# Fitting a nanobody to the strands of a bacterial adhesin

The surface covered by the nanobody is a patch of beta strands and adjoining loops, where small hydrophobic side chains lie among polar and acidic ones. It belongs to an adhesin from Gammaproteobacteria, possibly a single domain of the protein. All structures and binding changes here come from a computer model's assessment of predicted interfaces, not from measurement.

Target sequence: MTLFADNSVSGEYNNGGAIFAKENSTINLANVIFDSNVAGGYGGAIYSAGTNDTGAADLRVTNAVFHNNIANDGKGGAIYTINNDVYLSDDAFNNNQAYTSTSV

Starting nanobody: QVQLQESGGGLVQPGGSLRLSCAASGDTSSIKNMGWYRQSPGKQRELVATIFSNGAKGHVYSVKGRFTISRENAKNAWYLQMNSLKPEDTGVYYCHAFFRDGSDSWGQGTQVTVSS

Folding the sequences together gives this model.
């Protein structure tokens, strides 16, 4: 069991409150909790991004809980993924929030 | 649906021990995990420990080796054994059930005060 609690990155260009993954990475997680993680940008808990030309950034998450994670200026209150293979099994999500830039 | 009631809080000296209990009523078959959270004065509620229905458990770093979460299936009860208590452990402790459908339930809280 692994806990990712209260991890944060600030600033709208900083993604992945707990985990930031780029191309040529493979992330396998089982029996984990992501609680109250905050990204300044995308992916309150996890940001995982690959590219079409140099390598996948595969994400597999099994039996996980994503609770109260926040993306402050982006998408994916819990998880944001792009250009990769994603496998989510027996995961549950509660109260994850994503906020976008506003003119307010 | 599921209702949670904490007990076992109280006043204890530094270095002392307490055992918190969380009793559940209702249908607990859909619980994915149960957790203990605490809220210190002026702070937000924070995760302390959790146990999944498959028995996997975890504790945050600040309590690792001192606190132990456990479950007693026959009584629909969960426990937090707190040893070597420190003043910074003072707060209101809540049990929390997270269900497979993404809903949750909170107990009302029990006060733990660690002071000489």
């Amino acid at each position: 069991m692994t806990l990712f609690a209260d991890n944060s990155v600030s600033g709208e260009y900083n993604n992945g409150g707990a985990i930031f993954a780029k191309e040529n990475s493979t992330i396998n997680l089982a029996n984990v909790i992501f609680d109250s993680n905050v990204a300044g940008g995308y992916g309150g808990a996890i940001y995982s991004a690959g590219t079409n030309d140099t390598g996948a950034a595969d994400l597999r998450v099994t039996n996980a809980v994503f609770h109260n994670n926040i993306a402050n200026d982006g998408k994916g209150g819990a998880i944001y993924t792009i250009n990769n293979d994603v496998y989510l099994s027996d995961d549950a999500f509660n109260n994850n929030q994503a906020y976008t830039s506003t003119s307010v | 649906q599921v209702q949670l009631q904490e007990s076992g809080g109280g006043l204890v000296q530094p270095g002392g021990s307490l055992r918190l209990s969380c009793a559940a009523s209702g249908d607990t078959s859909s619980i994915k995990n149960m957790g203990w959270y605490r809220q210190s004065p002026g702070k937000q509620r924070e995760l302390v420990a959790t146990i999944f229905s498959n028995g996997a458990k975890g504790h945050v770093y600040s309590v690792k080796g001192r606190f132990t979460i456990s479950r007693e299936n026959a009584k629909n009860a969960w426990y937090l054994q707190m040893n070597s208590l420190k003043p910074e452990d003072t707060g209101v402790y809540y049990c929390h059930a997270f269900f497979r459908d993404g809903s949750d339930s909170w107990g009302q809280g029990t006060q733990v005060t660690v002071s000489s």

Residues are numbered sequentially along each chain, without an antibody numbering scheme. At the outset, the binder's CDR1 loop reaches target Asn63 and Asp90, CDR2 covers Met1, Asn31 and Ile33, and CDR3 lies over Val65, Ala92 and Asn94. Framework residues meet target Leu3, Asp35 and His67. Each candidate mutates the best design so far and is compared with it.

## Candidate 1

Where does the N54S, D104Y variant land relative to the starting design?

Result: Below it in predicted binding, so the starting design stays. Binder Asn54 in CDR2 hydrogen-bonds to target Asn31, while Asp104 in CDR3 only grazes His67 and Asn94. Serine may be too short for that bond, or tyrosine too bulky for its site, but the variant cannot be placed reliably enough to tell.

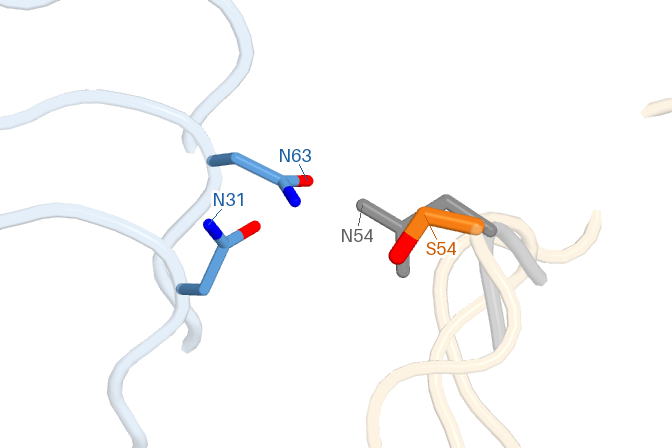
N54S near target Asn31 and Asn63, with the old side chain gray, the new one orange and target residues blue. Each close-up shows one of several predicted models, with close polar atoms joined by dashes; a bond that most other predictions lack is treated as absent in the text.

## Candidate 2

Is this binder improved by N54M and G58L?

Result: It appears not; predicted binding worsens, and both are dropped. In CDR2, methionine gives up the amide that bonds to target Asn31, and leucine adds bulk where Gly58 skims Met1 and Leu3. Either could matter, and the model finds no dependable binding arrangement.

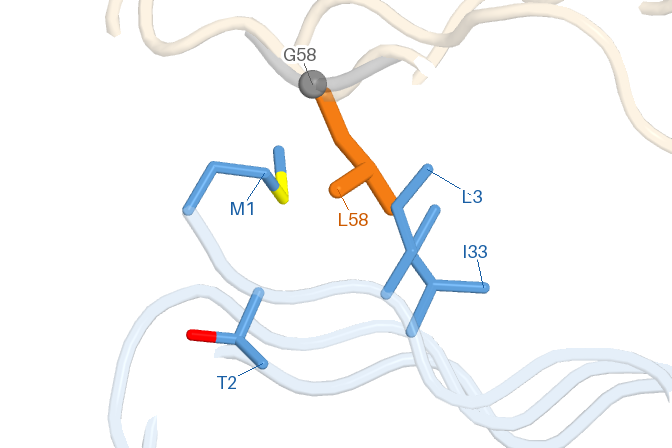
G58L, laid onto the earlier design's pose, with target Met1, Thr2, Leu3 and Ile33.

## Candidate 3

Does R100P damage binding to the target?

Result: It doesn't; predicted binding improves, and this becomes the best design so far. Arg100 in CDR3 forms a salt bridge with target Asp90, whereas proline merely brushes Asp91 and Ala92. Binder Lys32 also loses its salt bridge to Asp90, and Phe52 and Ala56 leave Met1.

In exchange, binder Asn33 settles against target Val65, Tyr37 rests on His67, and the Lys57 backbone hydrogen-bonds to Thr2. This new seating may be worth more than the charge pairing, which must compete with water.

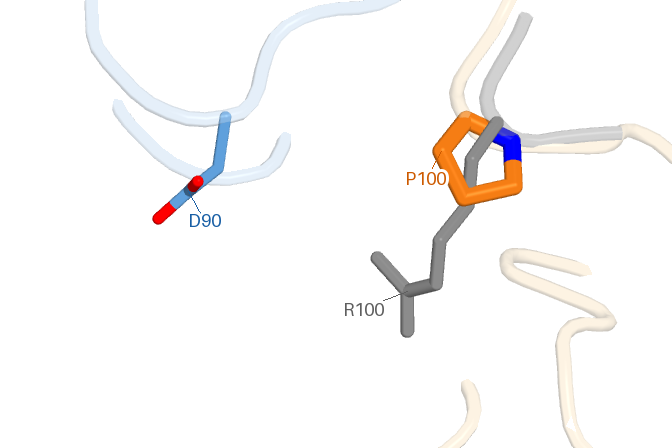
R100P beside target Asp90.

## Candidate 4

Do F98V and G102S tend to improve or spoil binding?

Result: They tend to improve predicted binding, and both are carried forward. In CDR3, Phe98 spans target Val65, His67 and Asn94, while the smaller valine keeps only Val65. Ser102 retains glycine's backbone hydrogen bond to target Asn94, lies against Ala92 and Phe93, and adds a hydrogen bond to the Phe93 backbone.

Binder His96 now meets target His67, Asp104 meets Asn94, and Thr50 meets Leu3. Removing the ring may let neighbours move in while serine secures the strand, though neither mutation is tested alone.

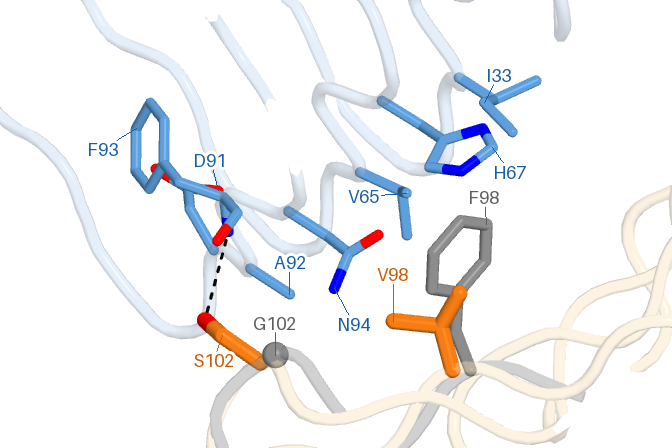
G102S and F98V with target residues including Val65, His67, Ala92, Phe93 and Asn94.

## Candidate 5

Where does the N33V, S103R, D104S variant land relative to the best design so far?

Result: Far below it in the prediction, so none is kept. Val33 in CDR1 touches target Val65 as asparagine does. In CDR3, position 103 stays marginal to target Asn94, and Ser104 loosens aspartate's contact with it. Binder Thr50 loses target Leu3, and Trp106 loses His67. These modest shifts do not readily explain so large a fall.

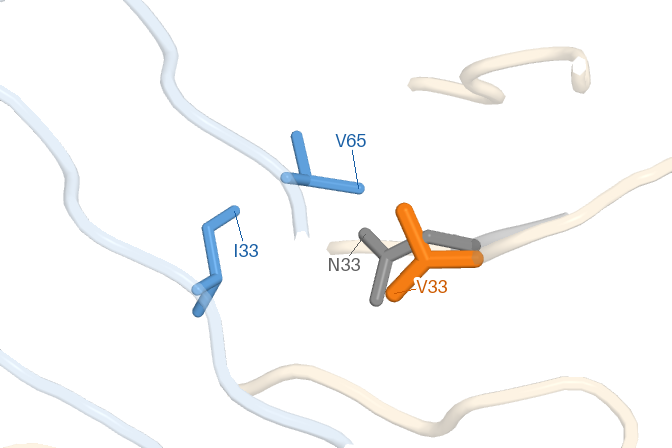
N33V near target Ile33 and Val65.

## Candidate 6

Is this binder improved by A56L?

Result: It appears not; predicted binding worsens, and the mutation is set aside. Ala56 in CDR2 rests against target Asn31, and the longer leucine also reaches hydrophobic Met1. However, binder Leu47 loses target Ile33 and Thr50 loses Leu3. In this background, the local gain seems to cost packing nearby.

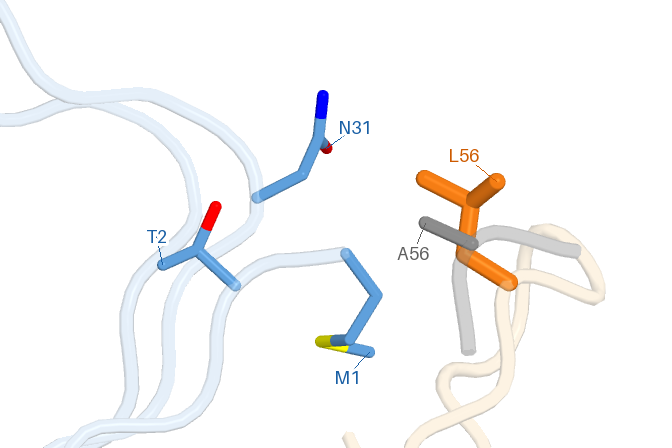
A56L with target Met1, Thr2 and Asn31.

## Candidate 7

Do N33V, A56L and P100Y together damage binding?

Result: They don't; predicted binding improves, and all three enter the best design so far. Binder Val33 keeps the contact with target Val65, a natural hydrophobic match, and Leu56 adds Met1 to Asn31. Tyr100 grazes Asp90 where proline grazes Asp91. Meanwhile binder Leu47 loses target Ile33, Phe52 loses Val65, and Asn54 loses its hydrogen bond to Asn31.

The contacts do not explain the gain. Since A56L alone is unfavorable, its effect may depend on the accompanying mutations.

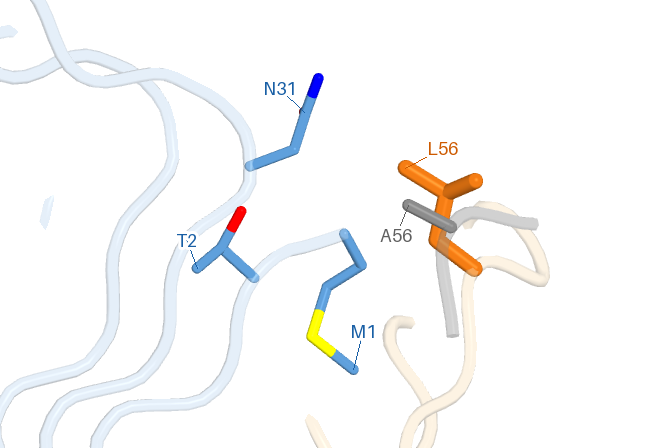
A56L shown against target Met1, Thr2 and Asn31.

## Candidate 8

Do T28V, N54G and D104S tend to improve or spoil binding?

Result: They seem to do neither in the model, and are not adopted. Binder position 28 in CDR1 has no lasting target contact either way, and Gly54 gives up only faint contact with Asn31 and Asn63. Ser104 hydrogen-bonds to target Asn94 in place of aspartate's packing. Binder Ser102 gains Ala92 while Lys32 loses Asp91, so small changes may cancel.

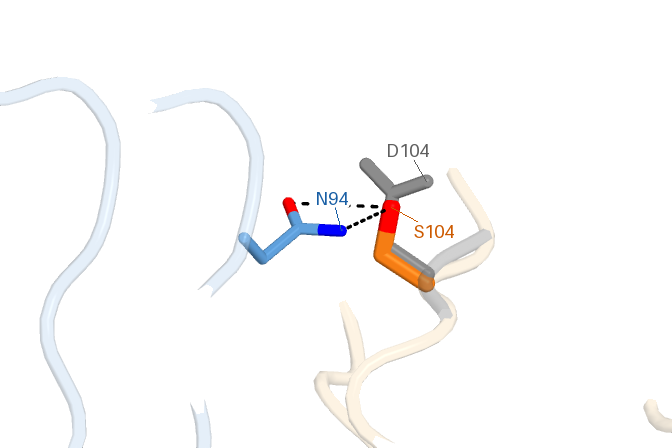
D104S beside target Asn94.

## Candidate 9

Where does the F52L, D104R variant land relative to the best design so far?

Result: Far below it in predicted binding, and it is discarded. Binder Phe52 in CDR2 covers target Met1, Asn31, Val32, Ile33 and Asn63, an area leucine may be unable to fill. Arg104 puts a long, positive side chain by Asn94. With no trustworthy model of the complex, the blame cannot be divided.

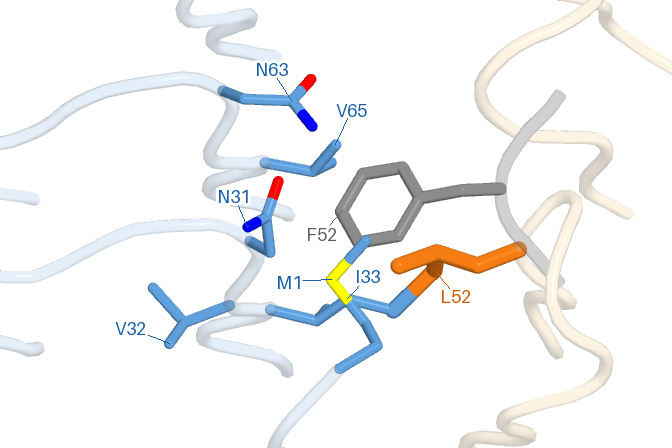
F52L among target Met1, Asn31, Val32, Ile33, Asn63 and Val65.

## Candidate 10

Is this binder improved by G58V?

Result: It appears not; predicted binding worsens sharply, so Gly58 stays. Valine turns glycine's faint contact with target Met1 and Leu3 into hydrophobic packing, which looks attractive but does not explain the outcome. The position may need glycine's backbone freedom or lack room for a side chain, which would also fit G58L in candidate 2.

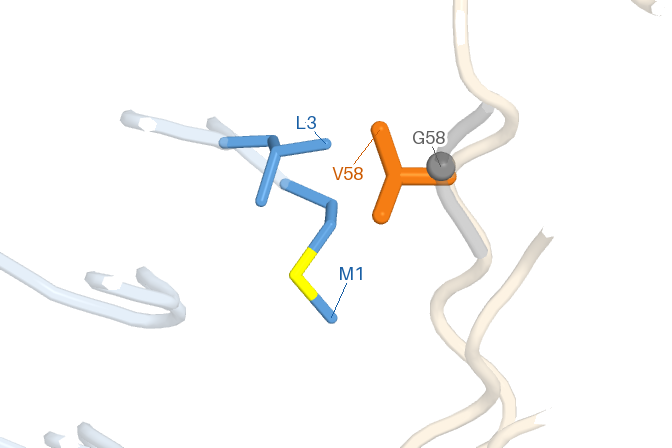
G58V with target Met1 and Leu3.

## Candidate 11

Do S103R and D104S damage binding?

Result: They don't; predicted binding is stable, and the best design so far is unchanged. Like serine, binder Arg103 hardly reaches target Asn94. Ser104 hydrogen-bonds to it, and Ser102 gains Ala92. This sequence differs from candidate 5 only by Leu56 and Tyr100, again suggesting that background matters.

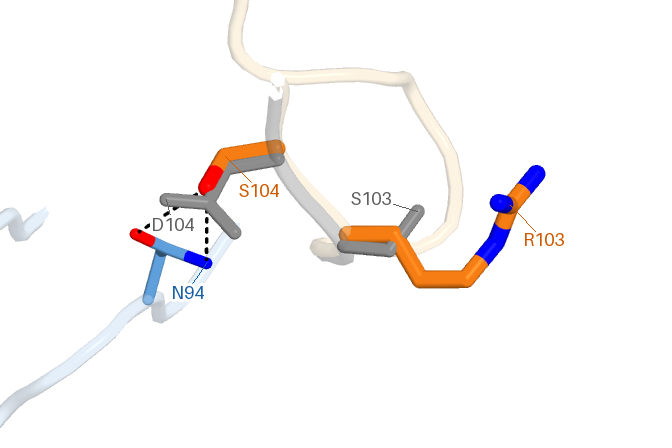
D104S and S103R near target Asn94.

## Candidate 12

Do H96G, V98L and S102T tend to improve or spoil binding?

Result: They are predicted to spoil it badly, and are dropped. Within CDR3, glycine removes the ring lying against target His67, leucine enlarges the side chain at Val65, and threonine adds a methyl group where Ser102 bonds to Phe93 and Asn94. Any could disturb the fit, but the variant's placement is too uncertain to say which.

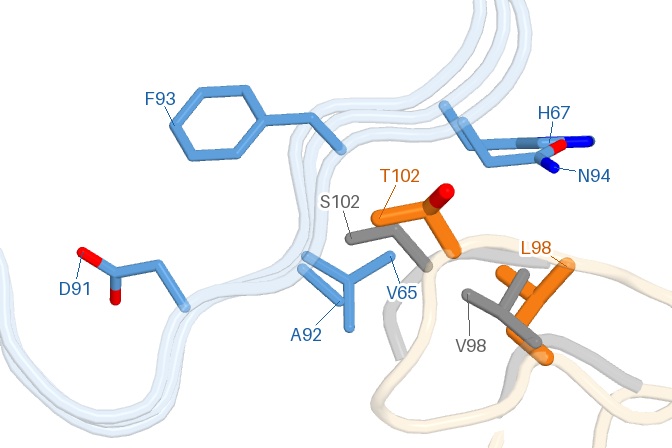
V98L and S102T with target residues including Val65, His67, Phe93 and Asn94.

## Candidate 13

Where does the K57T variant land relative to the best design so far?

Result: On par in the prediction, so Lys57 stays. Both side chains at this CDR2 position only skim target Met1, although binder Phe52 regains Val65. Lysine's length and charge appear to contribute little here.

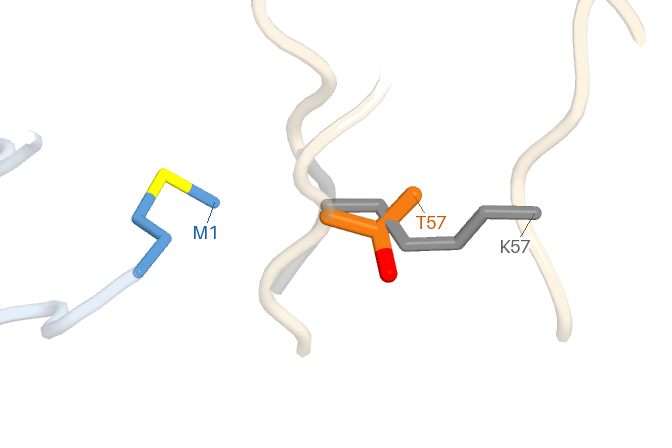
K57T near target Met1.

## Candidate 14

Is this binder improved by L56I, F99G and S102A?

Result: It appears not; predicted binding falls steeply, and none is kept. Binder Ile56 preserves the contacts with target Met1 and Asn31, and position 99 remains marginal to Ala92. Ala102 touches Ala92 and keeps the backbone bond to Asn94, but lacks a hydroxyl and loses the bond to Phe93. That loss is one plausible cause; another is a floppier CDR3 with Gly99.

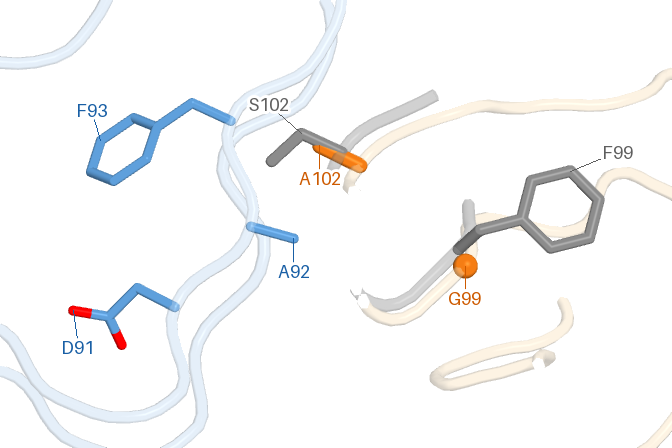
S102A and F99G with target Asp91, Ala92 and Phe93.

## Candidate 15

Do K32F, G58A and S102N damage binding?

Result: They do; predicted binding suffers heavily, and they are discarded. Binder Lys32 hydrogen-bonds to target Asn63 and the Asp90 backbone, and by this stage has its Asp90 salt bridge back. Phenylalanine can supply none of this. Ala58 and Asn102 add bulk near target Leu3 and Phe93, respectively. No reliable complex emerges to separate the effects.

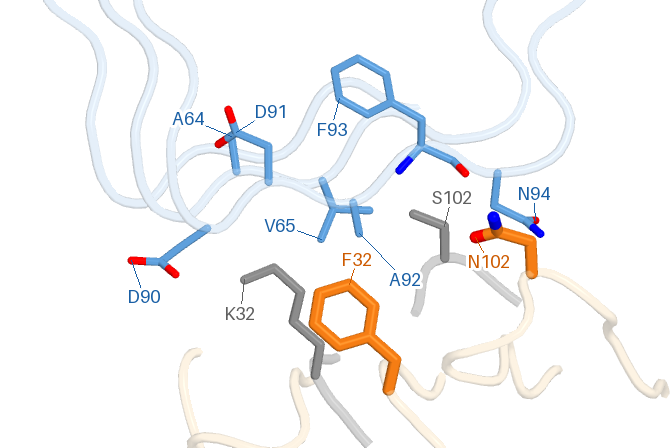
K32F and S102N with target residues including Val65, Asp90, Phe93 and Asn94.

## Candidate 16

Do F52Y, L56R and D104E tend to improve or spoil binding?

Result: They tend to spoil predicted binding severely, and are not adopted. Binder Tyr52 brings a hydroxyl into the closely packed patch around target Val32 and Ile33, Arg56 brings charge to Met1, and Glu104 lengthens the acid by Asn94. Crowding or poorly accommodated polar groups may be responsible, but the model cannot settle on a placement.

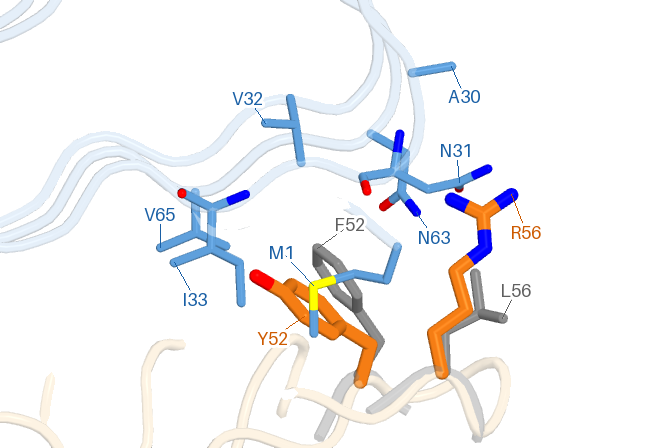
F52Y and L56R, laid onto the earlier design's pose, with target residues including Met1, Asn31, Val32 and Ile33.

## Candidate 17

Where does the D104S variant land relative to the best design so far?

Result: On par in predicted binding, so Asp104 stays. Binder Ser104 again trades packing against target Asn94 for a hydrogen bond, and Ser102 gains Ala92. Tested alone, the mutation suggests that a small polar residue suffices here, with or without a charge.

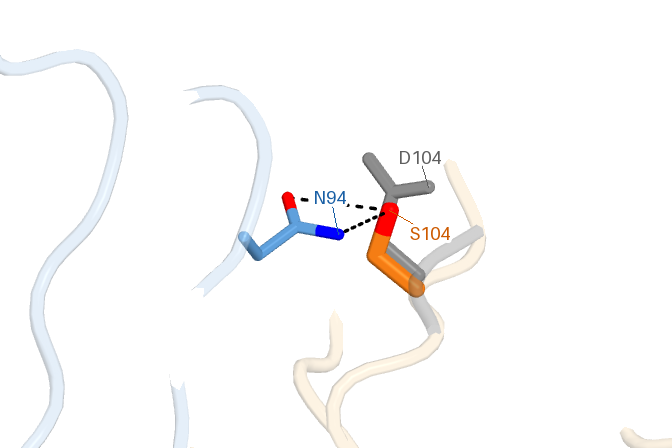
D104S next to target Asn94.

## Candidate 18

Is this binder improved by V98A and S103R?

Result: It appears not; predicted binding worsens greatly, and both are dropped. Binder Ala98 scarcely reaches target Val65, which valine contacts closely. Arg103 gains a backbone hydrogen bond to target Asn94 and Trp106 meets His67, but Lys32 loses Asp91 and Asp104 loses Asn94. Since S103R is tolerated alongside D104S, the shortened side chain at 98 is the likelier cause, though it is not isolated.

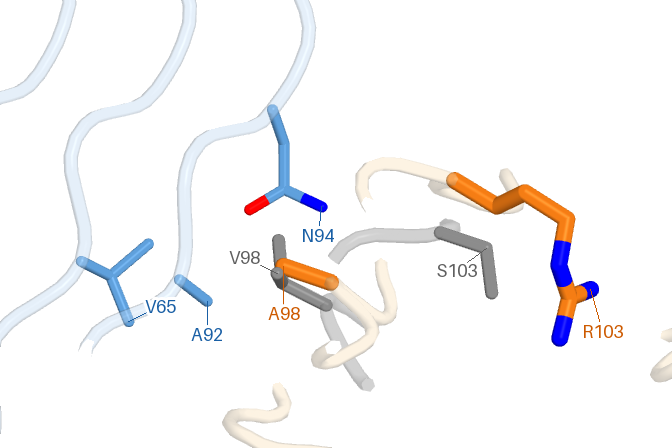
V98A and S103R with target Val65, Ala92 and Asn94.

## The final design and what this target wants

Candidate 7 is the overall best, differing from the start by N33V, A56L, F98V, R100Y and G102S. Its predicted binding is far better than the starting design's, and its modelled interface is moderately confident.

Final nanobody: QVQLQESGGGLVQPGGSLRLSCAASGDTSSIKVMGWYRQSPGKQRELVATIFSNGLKGHVYSVKGRFTISRENAKNAWYLQMNSLKPEDTGVYYCHAVFYDSSDSWGQGTQVTVSS

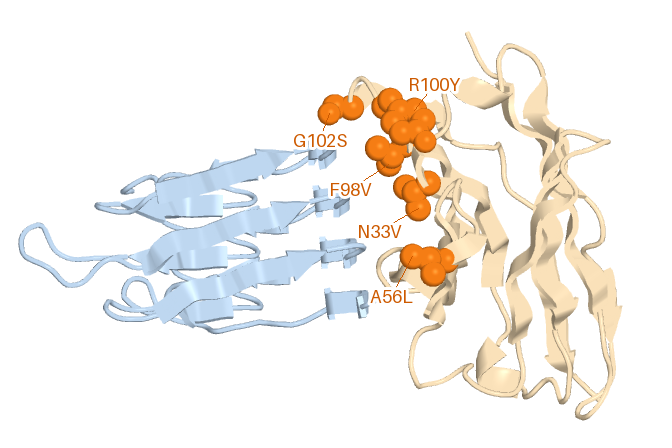
The final complex, with the target pale blue, the binder pale orange and side chains that differ from the start as orange spheres.

The predictions favor compact hydrophobic residues over target Val65, supplied by binder Val33 and Val98, and a broad nonpolar ring, Phe52, over target Asn31 to Ile33. Binder Leu56 covers Met1, but is favored only together with Val33 and Tyr100. In the framework, Leu47 meets target Leu3, and Tyr37 hydrogen-bonds to Asp35 and His67, with CDR3's His96 also against His67.

At the polar edge, the predictions favor binder Lys32 toward target Asn63 and Asp90, a small hydroxyl-bearing Ser102 along Phe93 and Asn94, and aspartate or serine at 104. Position 57 accepts threonine, and position 100 needs no salt bridge.

The clearest thing to avoid is replacing binder Gly58, where valine alone causes a large predicted loss. Replacing Lys32, Phe52, His96, Val98 or Ser102, or enlarging Asp104, also looks risky, though that evidence comes from combined mutations. Throughout, the predictions favor preserving the fit of the whole surface over adding any single contact.